Student: A tyrosine, approached by several binder side chains at once, marks this site on the secretion system C-terminal sorting domain-containing protein from unclassified Ignavibacteria.

The target, possibly one domain of that protein, is: MNLTKNTDTNHLVPTEFYLCQNYPNPFNEKTIIKFCVAYKTKVKLEVFNSEGKMIKTLLDEEKEAGTYEVNWNIKNLPKGDYFYQLKAGNFISRKKLTIIK

The starting 90-residue minibinder is: DIYLKVKIKKVKKLAEDTYLYFINFTLNGKPYTLTLEVEKKSEGKFMAAVRSLKHKGKPVPLNLPAKIKAKDYDEAAKKAAERIAEILAQ

Predicted complex (target, then binder):
Amino acid sequence: MNLTKNTDTNHLVPTEFYLCQNYPNPFNEKTIIKFCVAYKTKVKLEVFNSEGKMIKTLLDEEKEAGTYEVNWNIKNLPKGDYFYQLKAGNFISRKKLTIIK
Amino acid sequence: DIYLKVKIKKVKKLAEDTYLYFINFTLNGKPYTLTLEVEKKSEGKFMAAVRSLKHKGKPVPLNLPAKIKAKDYDEAAKKAAERIAEILAQ
Repeated sequence: MNLTKNTDTNHLVPTEFYLCQNYPNPFNEKTIIKFCVAYKTKVKLEVFNSEGKMIKTLLDEEKEAGTYEVNWNIKNLPKGDYFYQLKAGNFISRKKLTIIK
Repeated sequence: DIYLKVKIKKVKKLAEDTYLYFINFTLNGKPYTLTLEVEKKSEGKFMAAVRSLKHKGKPVPLNLPAKIKAKDYDEAAKKAAERIAEILAQ
């Protein structure tokens, strides 16, 4: 991560944690979940069914500050609404995704 | 001097409170294409996150979320593009 204000990289590392909406959404087979990490921490990205049961862990590892994408290719999941949650240090964010076939 | 021209080309609903903005902007004669996620958090408060930023078809590695005060989604998107342009101009 580049933290000095004298850098000429024209890069900006995230100063905020953020969980993006999955895209495409709704989706039938594959979707991408993007998120931002503001400082090095343990990151968990989990998917829950409409009843609140965890059905998949997409990521569970330490990450440096930066922006990340996770590709999720579903297999044998019913159509309907699901929730995905990013837990990164004290940051918790949950969003809805929809499988349509 | 910084000369910035911002044009919203397309808007797509992504979720209940979230829109995807496709934006062209020109910064000091250099054209950029920007895809921006804009989420309304509460009245007057938005989060904007870069999905893609390109110059001449090549990615520019600038992917930041930003808190934006704005009256609506369009204003939030324009303010976010202006902030991105300011960062690029540094």

How do they meet?

Tutor: That tyrosine, target Tyr18, hydrogen-bonds to binder Glu37 and Glu39 and lies against binder Met47, Ala49 and Pro65. Nearby, binder Leu14 and Leu20 cover target Tyr23. All structures and binding effects here are computed, and only experiments could confirm them.

Student: What comes of isoleucine in place of Ala48 and lysine in place of Asn63 in the binder?

Tutor: Predicted affinity is lower. Binder loop position 63 leaves target Thr67, the pose shifts, and binder Val50 loses its backbone hydrogen bond to target Lys34. Position 48, on strand 4, has no steady contact either way, but either replacement could be responsible.

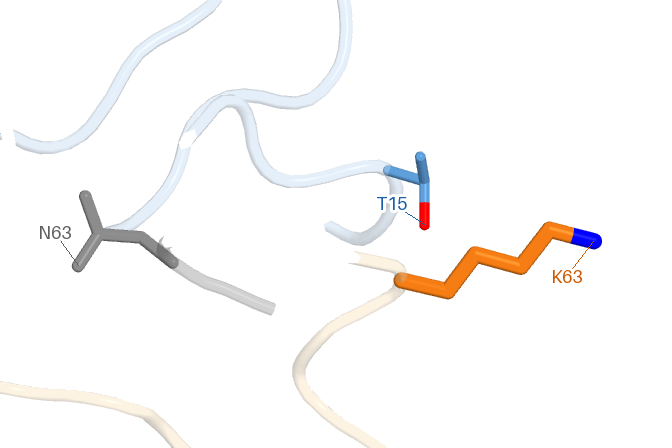
Lysine in place of Asn63 near target Thr15, with the old binder overlaid on the new pose, the old side chain gray, the new orange and target residues blue. The close-ups each come from a single predicted structure, whose polar contacts are dashed; the text goes by what most predictions agree on, which may be fewer bonds.

Student: And proline in place of Leu14?

Tutor: This candidate ranks higher and becomes the running best. The loop residue gives up target Tyr23, keeps target Gln21 and gains a backbone hydrogen bond to target Asn25. Proline may hold the loop in a suitable shape. Binder Val50 loses its bond here too, so that bond seems dispensable.

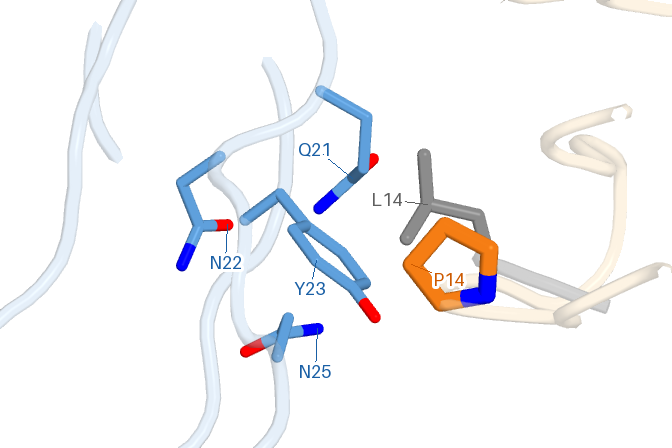
Proline in place of Leu14, with target Gln21, Asn22, Tyr23 and Asn25.

Student: What about glutamine in place of Pro65?

Tutor: The calculation strongly disfavors it. The loop proline rests against target Tyr18 and Cys36, whereas the variant cannot be placed reliably. A flexible polar chain probably substitutes poorly for that compact ring.

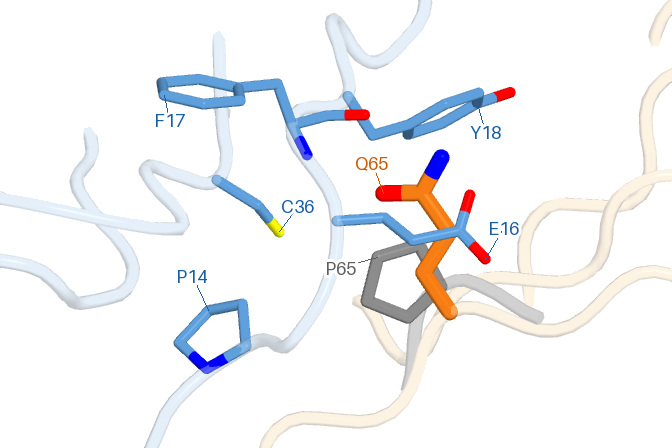
Glutamine in place of Pro65, overlaid on the earlier pose, with target Pro14, Glu16, Phe17, Tyr18 and Cys36.

Student: Suppose the binder has leucine in place of Pro14, phenylalanine in place of Glu39 and tyrosine in place of Gln90?

Tutor: Predicted affinity is much lower. Leucine regains target Tyr23 and keeps the bond to target Asn25, while terminal position 90 stays uninvolved. On strand 3, phenylalanine touches target Tyr18 without glutamate's hydrogen bond, and binder positions 37 and 39 both lose salt bridges to target Lys95. That polar loss is the likeliest cause.

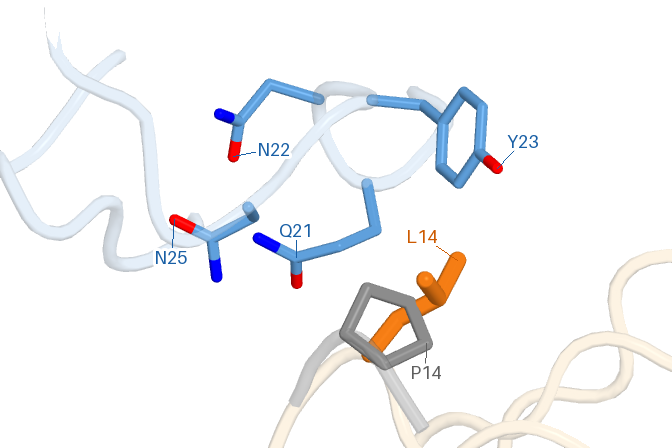
Leucine in place of Pro14, with target Gln21, Asn22, Tyr23 and Asn25.

Student: How about methionine in place of Glu37, aspartate in place of Glu39 and glutamate in place of Gln90?

Tutor: The modelled interaction gets much weaker. Aspartate preserves the bonds of Glu39, and position 90 remains free. Methionine, on strand 3, still touches target Gln21 but loses target Cys20 and the polar links to target Tyr18, Lys95 and the Gln21 backbone. This suggests the carboxylate at 37 matters, though it is not changed alone.

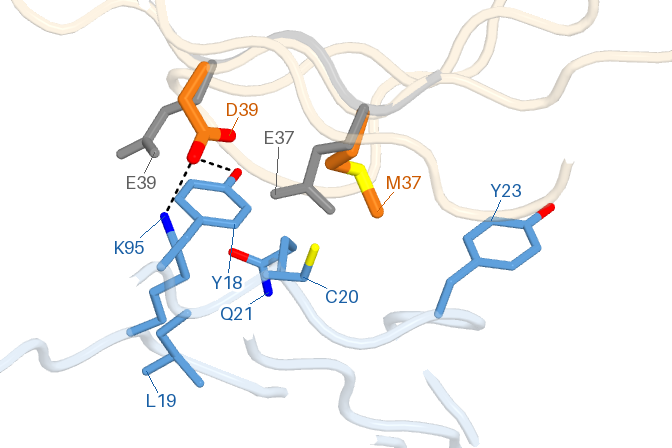
Methionine in place of Glu37 and aspartate in place of Glu39, with target Tyr18, Cys20, Gln21 and Lys95.

Student: What do histidine in place of Arg51 and histidine in place of Asn63 do?

Tutor: Together they are expected to enhance affinity, and both join the running best. On strand 4, position 51 keeps its backbone bond to target Lys34, drops its bond to target Gln21 and meets target Cys20. Binder His63 retains the hydrogen bonds that asparagine by now makes to target His11, Leu12 and Thr67, and nestles more broadly along target residues 11 to 14. Binder Phe22 also reaches target Tyr23. Closer packing may explain the gain.

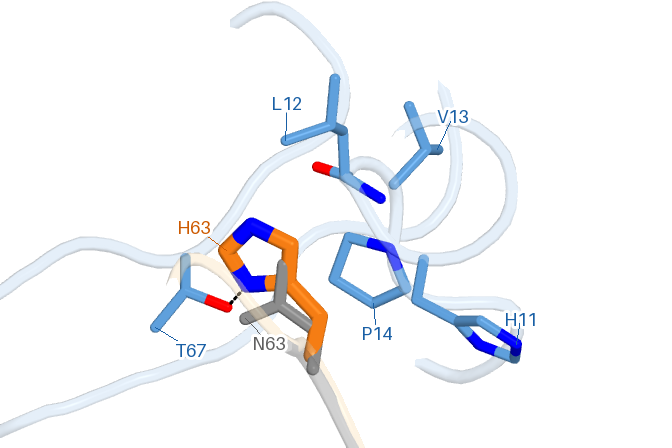
Histidine in place of Asn63, with target His11, Leu12, Val13, Pro14 and Thr67.

Student: And serine in place of His63 with valine in place of Ile87?

Tutor: The candidate ranks about the same, so the running best stands. Serine retains only the contact with target Pro14, and helix position 87 lets go of target His11. The contacts do not explain why this costs so little.

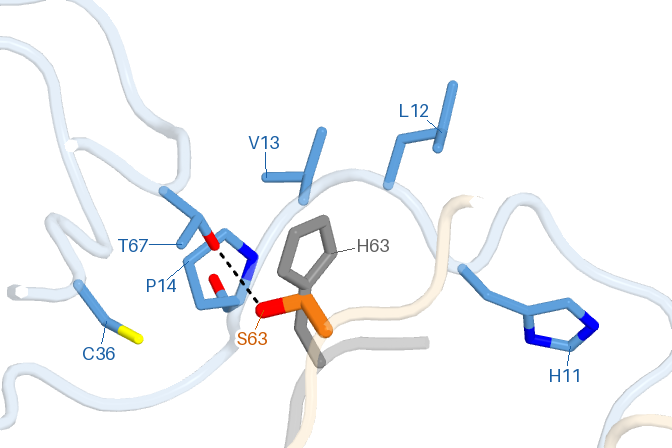
Serine in place of His63, with target His11, Leu12, Val13, Pro14, Cys36 and Thr67.

Student: What if serine in place of His63 comes with phenylalanine in place of Leu62?

Tutor: Predicted affinity is essentially unchanged, and neither is kept. In this loop, phenylalanine leans on target His11, which leucine only grazes. Serine packs less widely than histidine and loses the bond to target Leu12, so the effects may cancel.

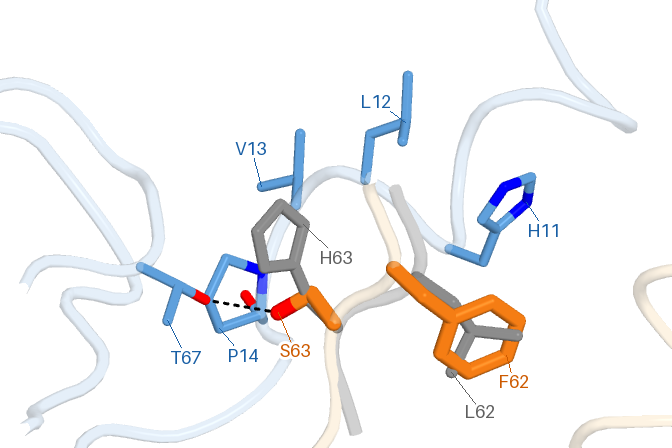
Serine in place of His63 and phenylalanine in place of Leu62, with target His11 through Pro14 and Thr67.

Student: How do leucine in place of His51 and glutamate in place of His63 fare?

Tutor: They rank far lower. Leucine keeps histidine's contacts and adds packing against target Lys34, while glutamate covers less of the target loop and loses the bond to target Leu12. Serine tolerates similar losses, so the new charge or the missing ring at 51 may be to blame.

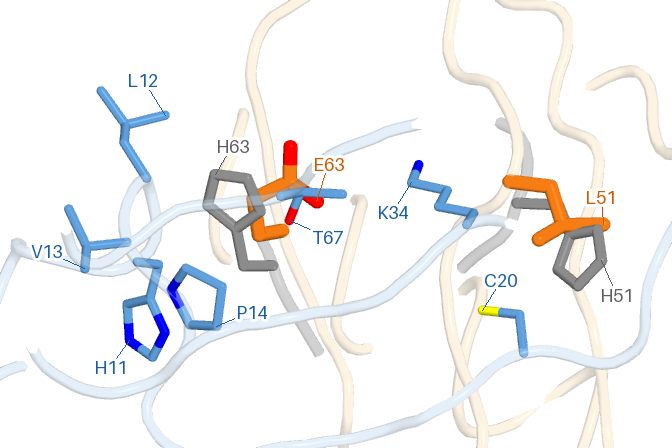
Glutamate in place of His63 and leucine in place of His51, with target His11 through Pro14, Cys20, Lys34 and Thr67.

Student: What about phenylalanine in place of Met47, lysine in place of His51 and isoleucine in place of Gln90?

Tutor: This candidate is heavily disfavored by the calculation, and no dependable pose emerges. On strand 4, phenylalanine might crowd target Tyr18 where methionine fits, or lysine might repel target Lys34, but both ideas are conjecture.

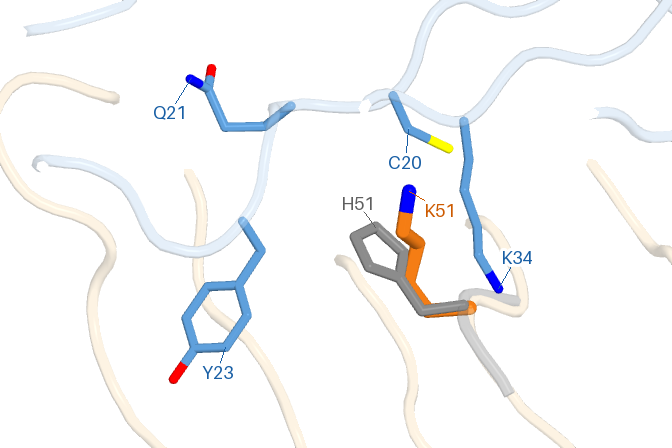
Lysine in place of His51, overlaid on the earlier pose, with target Cys20, Gln21, Tyr23 and Lys34.

Student: And tyrosine in place of Phe22?

Tutor: That is expected to reduce affinity. This strand 2 residue trades packing against target Tyr23 for a hydrogen bond to it, which may not repay the cost of taking the hydroxyl out of water.

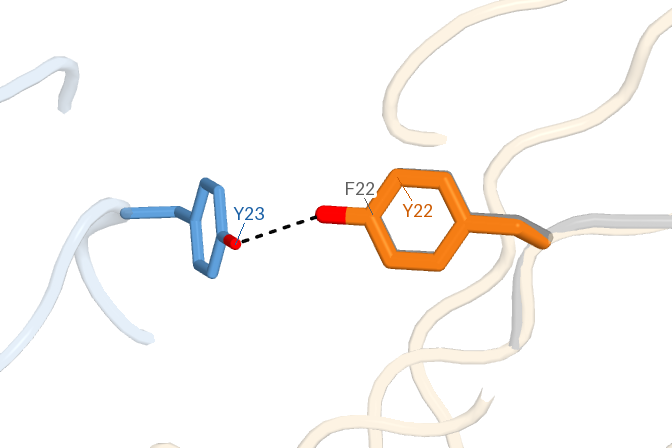
Tyrosine in place of Phe22, with target Tyr23.

Student: What happens with aspartate in place of Lys12?

Tutor: Predicted affinity is far lower. On strand 1, aspartate touches target Tyr23 as lysine does and adds a hydrogen bond, but binder Phe22 loses that ring. Lysine's long hydrocarbon stem may suit this patch better than a short acid.

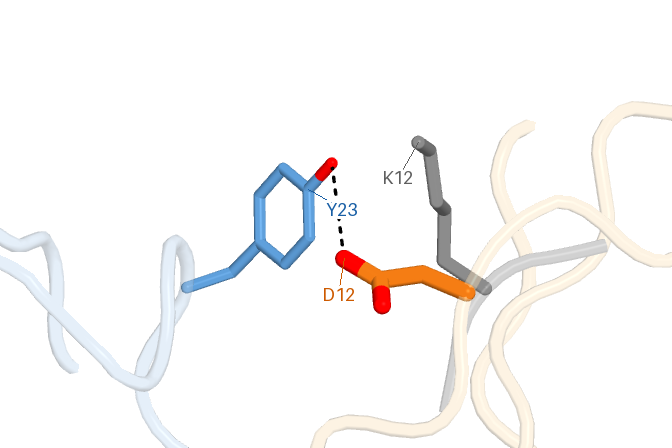
Aspartate in place of Lys12, with target Tyr23.

Student: How about methionine in place of Val50, phenylalanine in place of Leu62 and serine in place of His63?

Tutor: The modelled interaction gets stronger, and all three enter the running best. Phenylalanine again meets target His11, and serine keeps the backbone bond to it. Since that pair alone is neutral, methionine on strand 4 appears to tip the balance. It merely brushes target Lys34, where valine has no steady contact, so the contacts explain little.

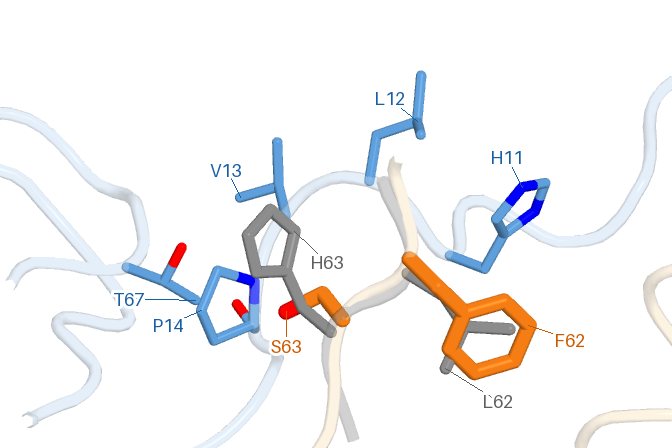
Serine in place of His63 and phenylalanine in place of Leu62, with target His11 through Pro14 and Thr67.

Student: Suppose it now has tryptophan in place of Lys12, arginine in place of Glu37 and isoleucine in place of Ser63?

Tutor: It ranks much lower, with no trustworthy pose. Arginine would put positive charge where glutamate pairs with target Lys95, a plausible cause, although added bulk beside target Tyr23 or Pro14 could contribute.

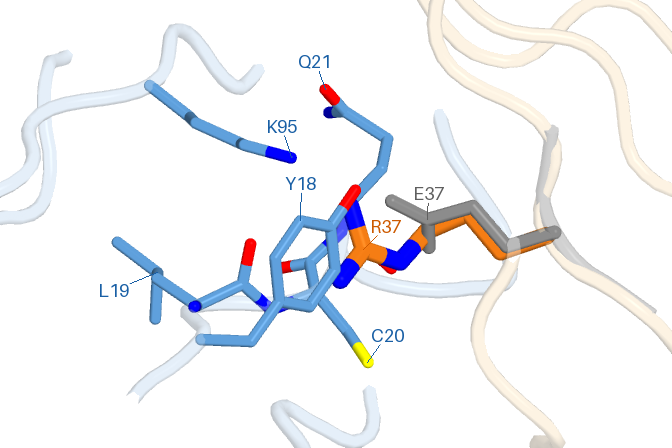
Arginine in place of Glu37, overlaid on the earlier pose, with target Tyr18 through Gln21 and Lys95.

Student: What of glutamate in place of Pro14, glutamate in place of His51 and valine in place of Leu64?

Tutor: They are expected to reduce affinity sharply. Position 14 loses its bond to target Asn25, position 51 leaves target Cys20, and loop position 64 loses its faint contacts. Binder Phe22 also parts from target Tyr23. New salt bridges, from binder Glu51 to target Lys34 and binder Lys67 to target Glu16, apparently cannot compensate.

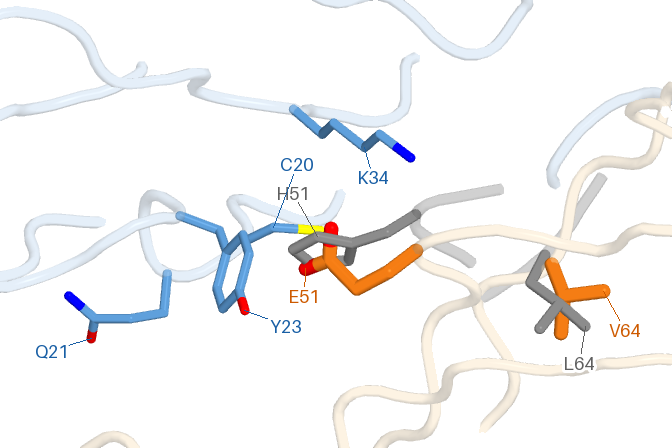
Glutamate in place of His51 and valine in place of Leu64, with target Cys20, Gln21, Tyr23 and Lys34.

Student: And asparagine in place of Thr18 with isoleucine in place of His51?

Tutor: The modelled interaction gets far weaker. Binder position 18, on strand 2, only skims the target in either form. Isoleucine packs against target Lys34 instead of Cys20, and binder Phe22 loses target Tyr23. Histidine's flat ring may fit better, though it is never replaced alone.

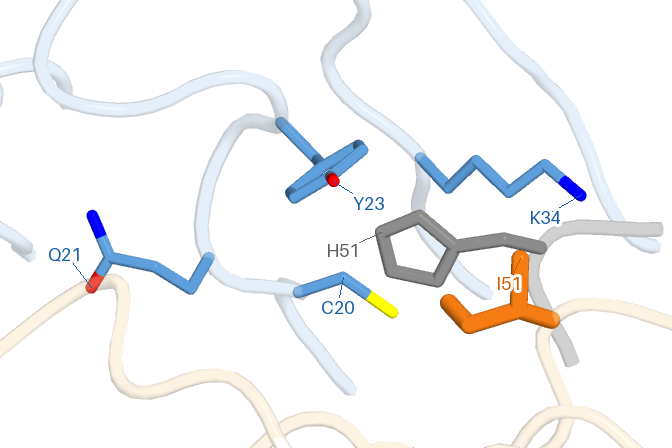
Isoleucine in place of His51, with target Cys20, Gln21, Tyr23 and Lys34.

Student: What follows from tyrosine in place of Phe22, tyrosine in place of Phe62 and tryptophan in place of Pro65?

Tutor: Predicted affinity is much lower. Binder Tyr22, already disfavored alone, scarcely reaches target Tyr23. Binder Tyr62 adds target Leu12, but tryptophan loses target Cys36, and binder Ser63 loses its backbone bond to target His11. The bulk may distort the loop, despite new contacts near the target's amino terminus.

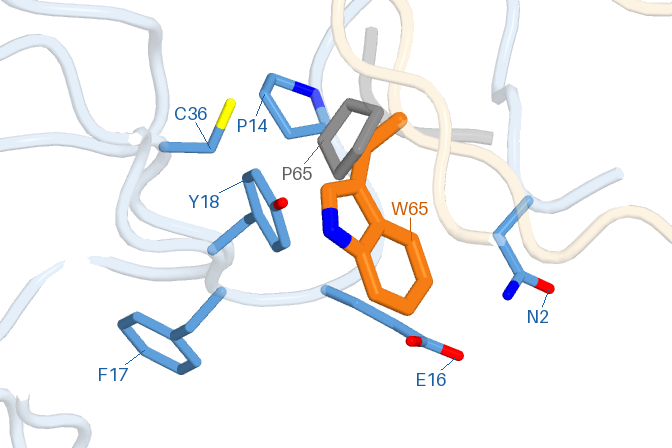
Tryptophan in place of Pro65, with target Asn2, Pro14, Glu16, Phe17, Tyr18 and Cys36.

Student: Which design is best overall?

Tutor: The one carrying Pro14, Met50, His51, Phe62 and Ser63, which ranks far higher than the start and has a confidently predicted interface.

Its sequence is: DIYLKVKIKKVKKPAEDTYLYFINFTLNGKPYTLTLEVEKKSEGKFMAAMHSLKHKGKPVPFSLPAKIKAKDYDEAAKKAAERIAEILAQ

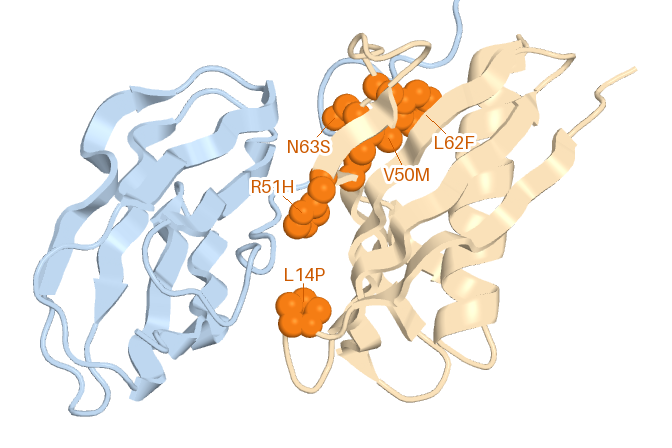
The final complex, with the target pale blue, the binder pale orange and side chains that differ from the start as orange spheres.

Student: So what does this target want from a binder?

Tutor: The predictions favor acids at binder positions 37 and 39 to engage target Tyr18 and Lys95, with binder Met47, Ala49 and a compact Pro65 around that tyrosine. They favor binder Lys12, Leu20 and Phe22 packed around target Tyr23, proline at 14 beside target Gln21 and Asn25, and histidine at 51 against target Cys20. Along the target's His11 loop, histidine or serine serves at binder position 63, and Phe62 with Ser63 is favored once Met50 accompanies them.

They disfavor candidates that remove either acid, enlarge Pro65, or swap His51 for an aliphatic or charged residue, though much of that evidence comes from combined replacements. They also disfavor new hydrogen bonds to target Tyr23 that come at the expense of packing against its ring.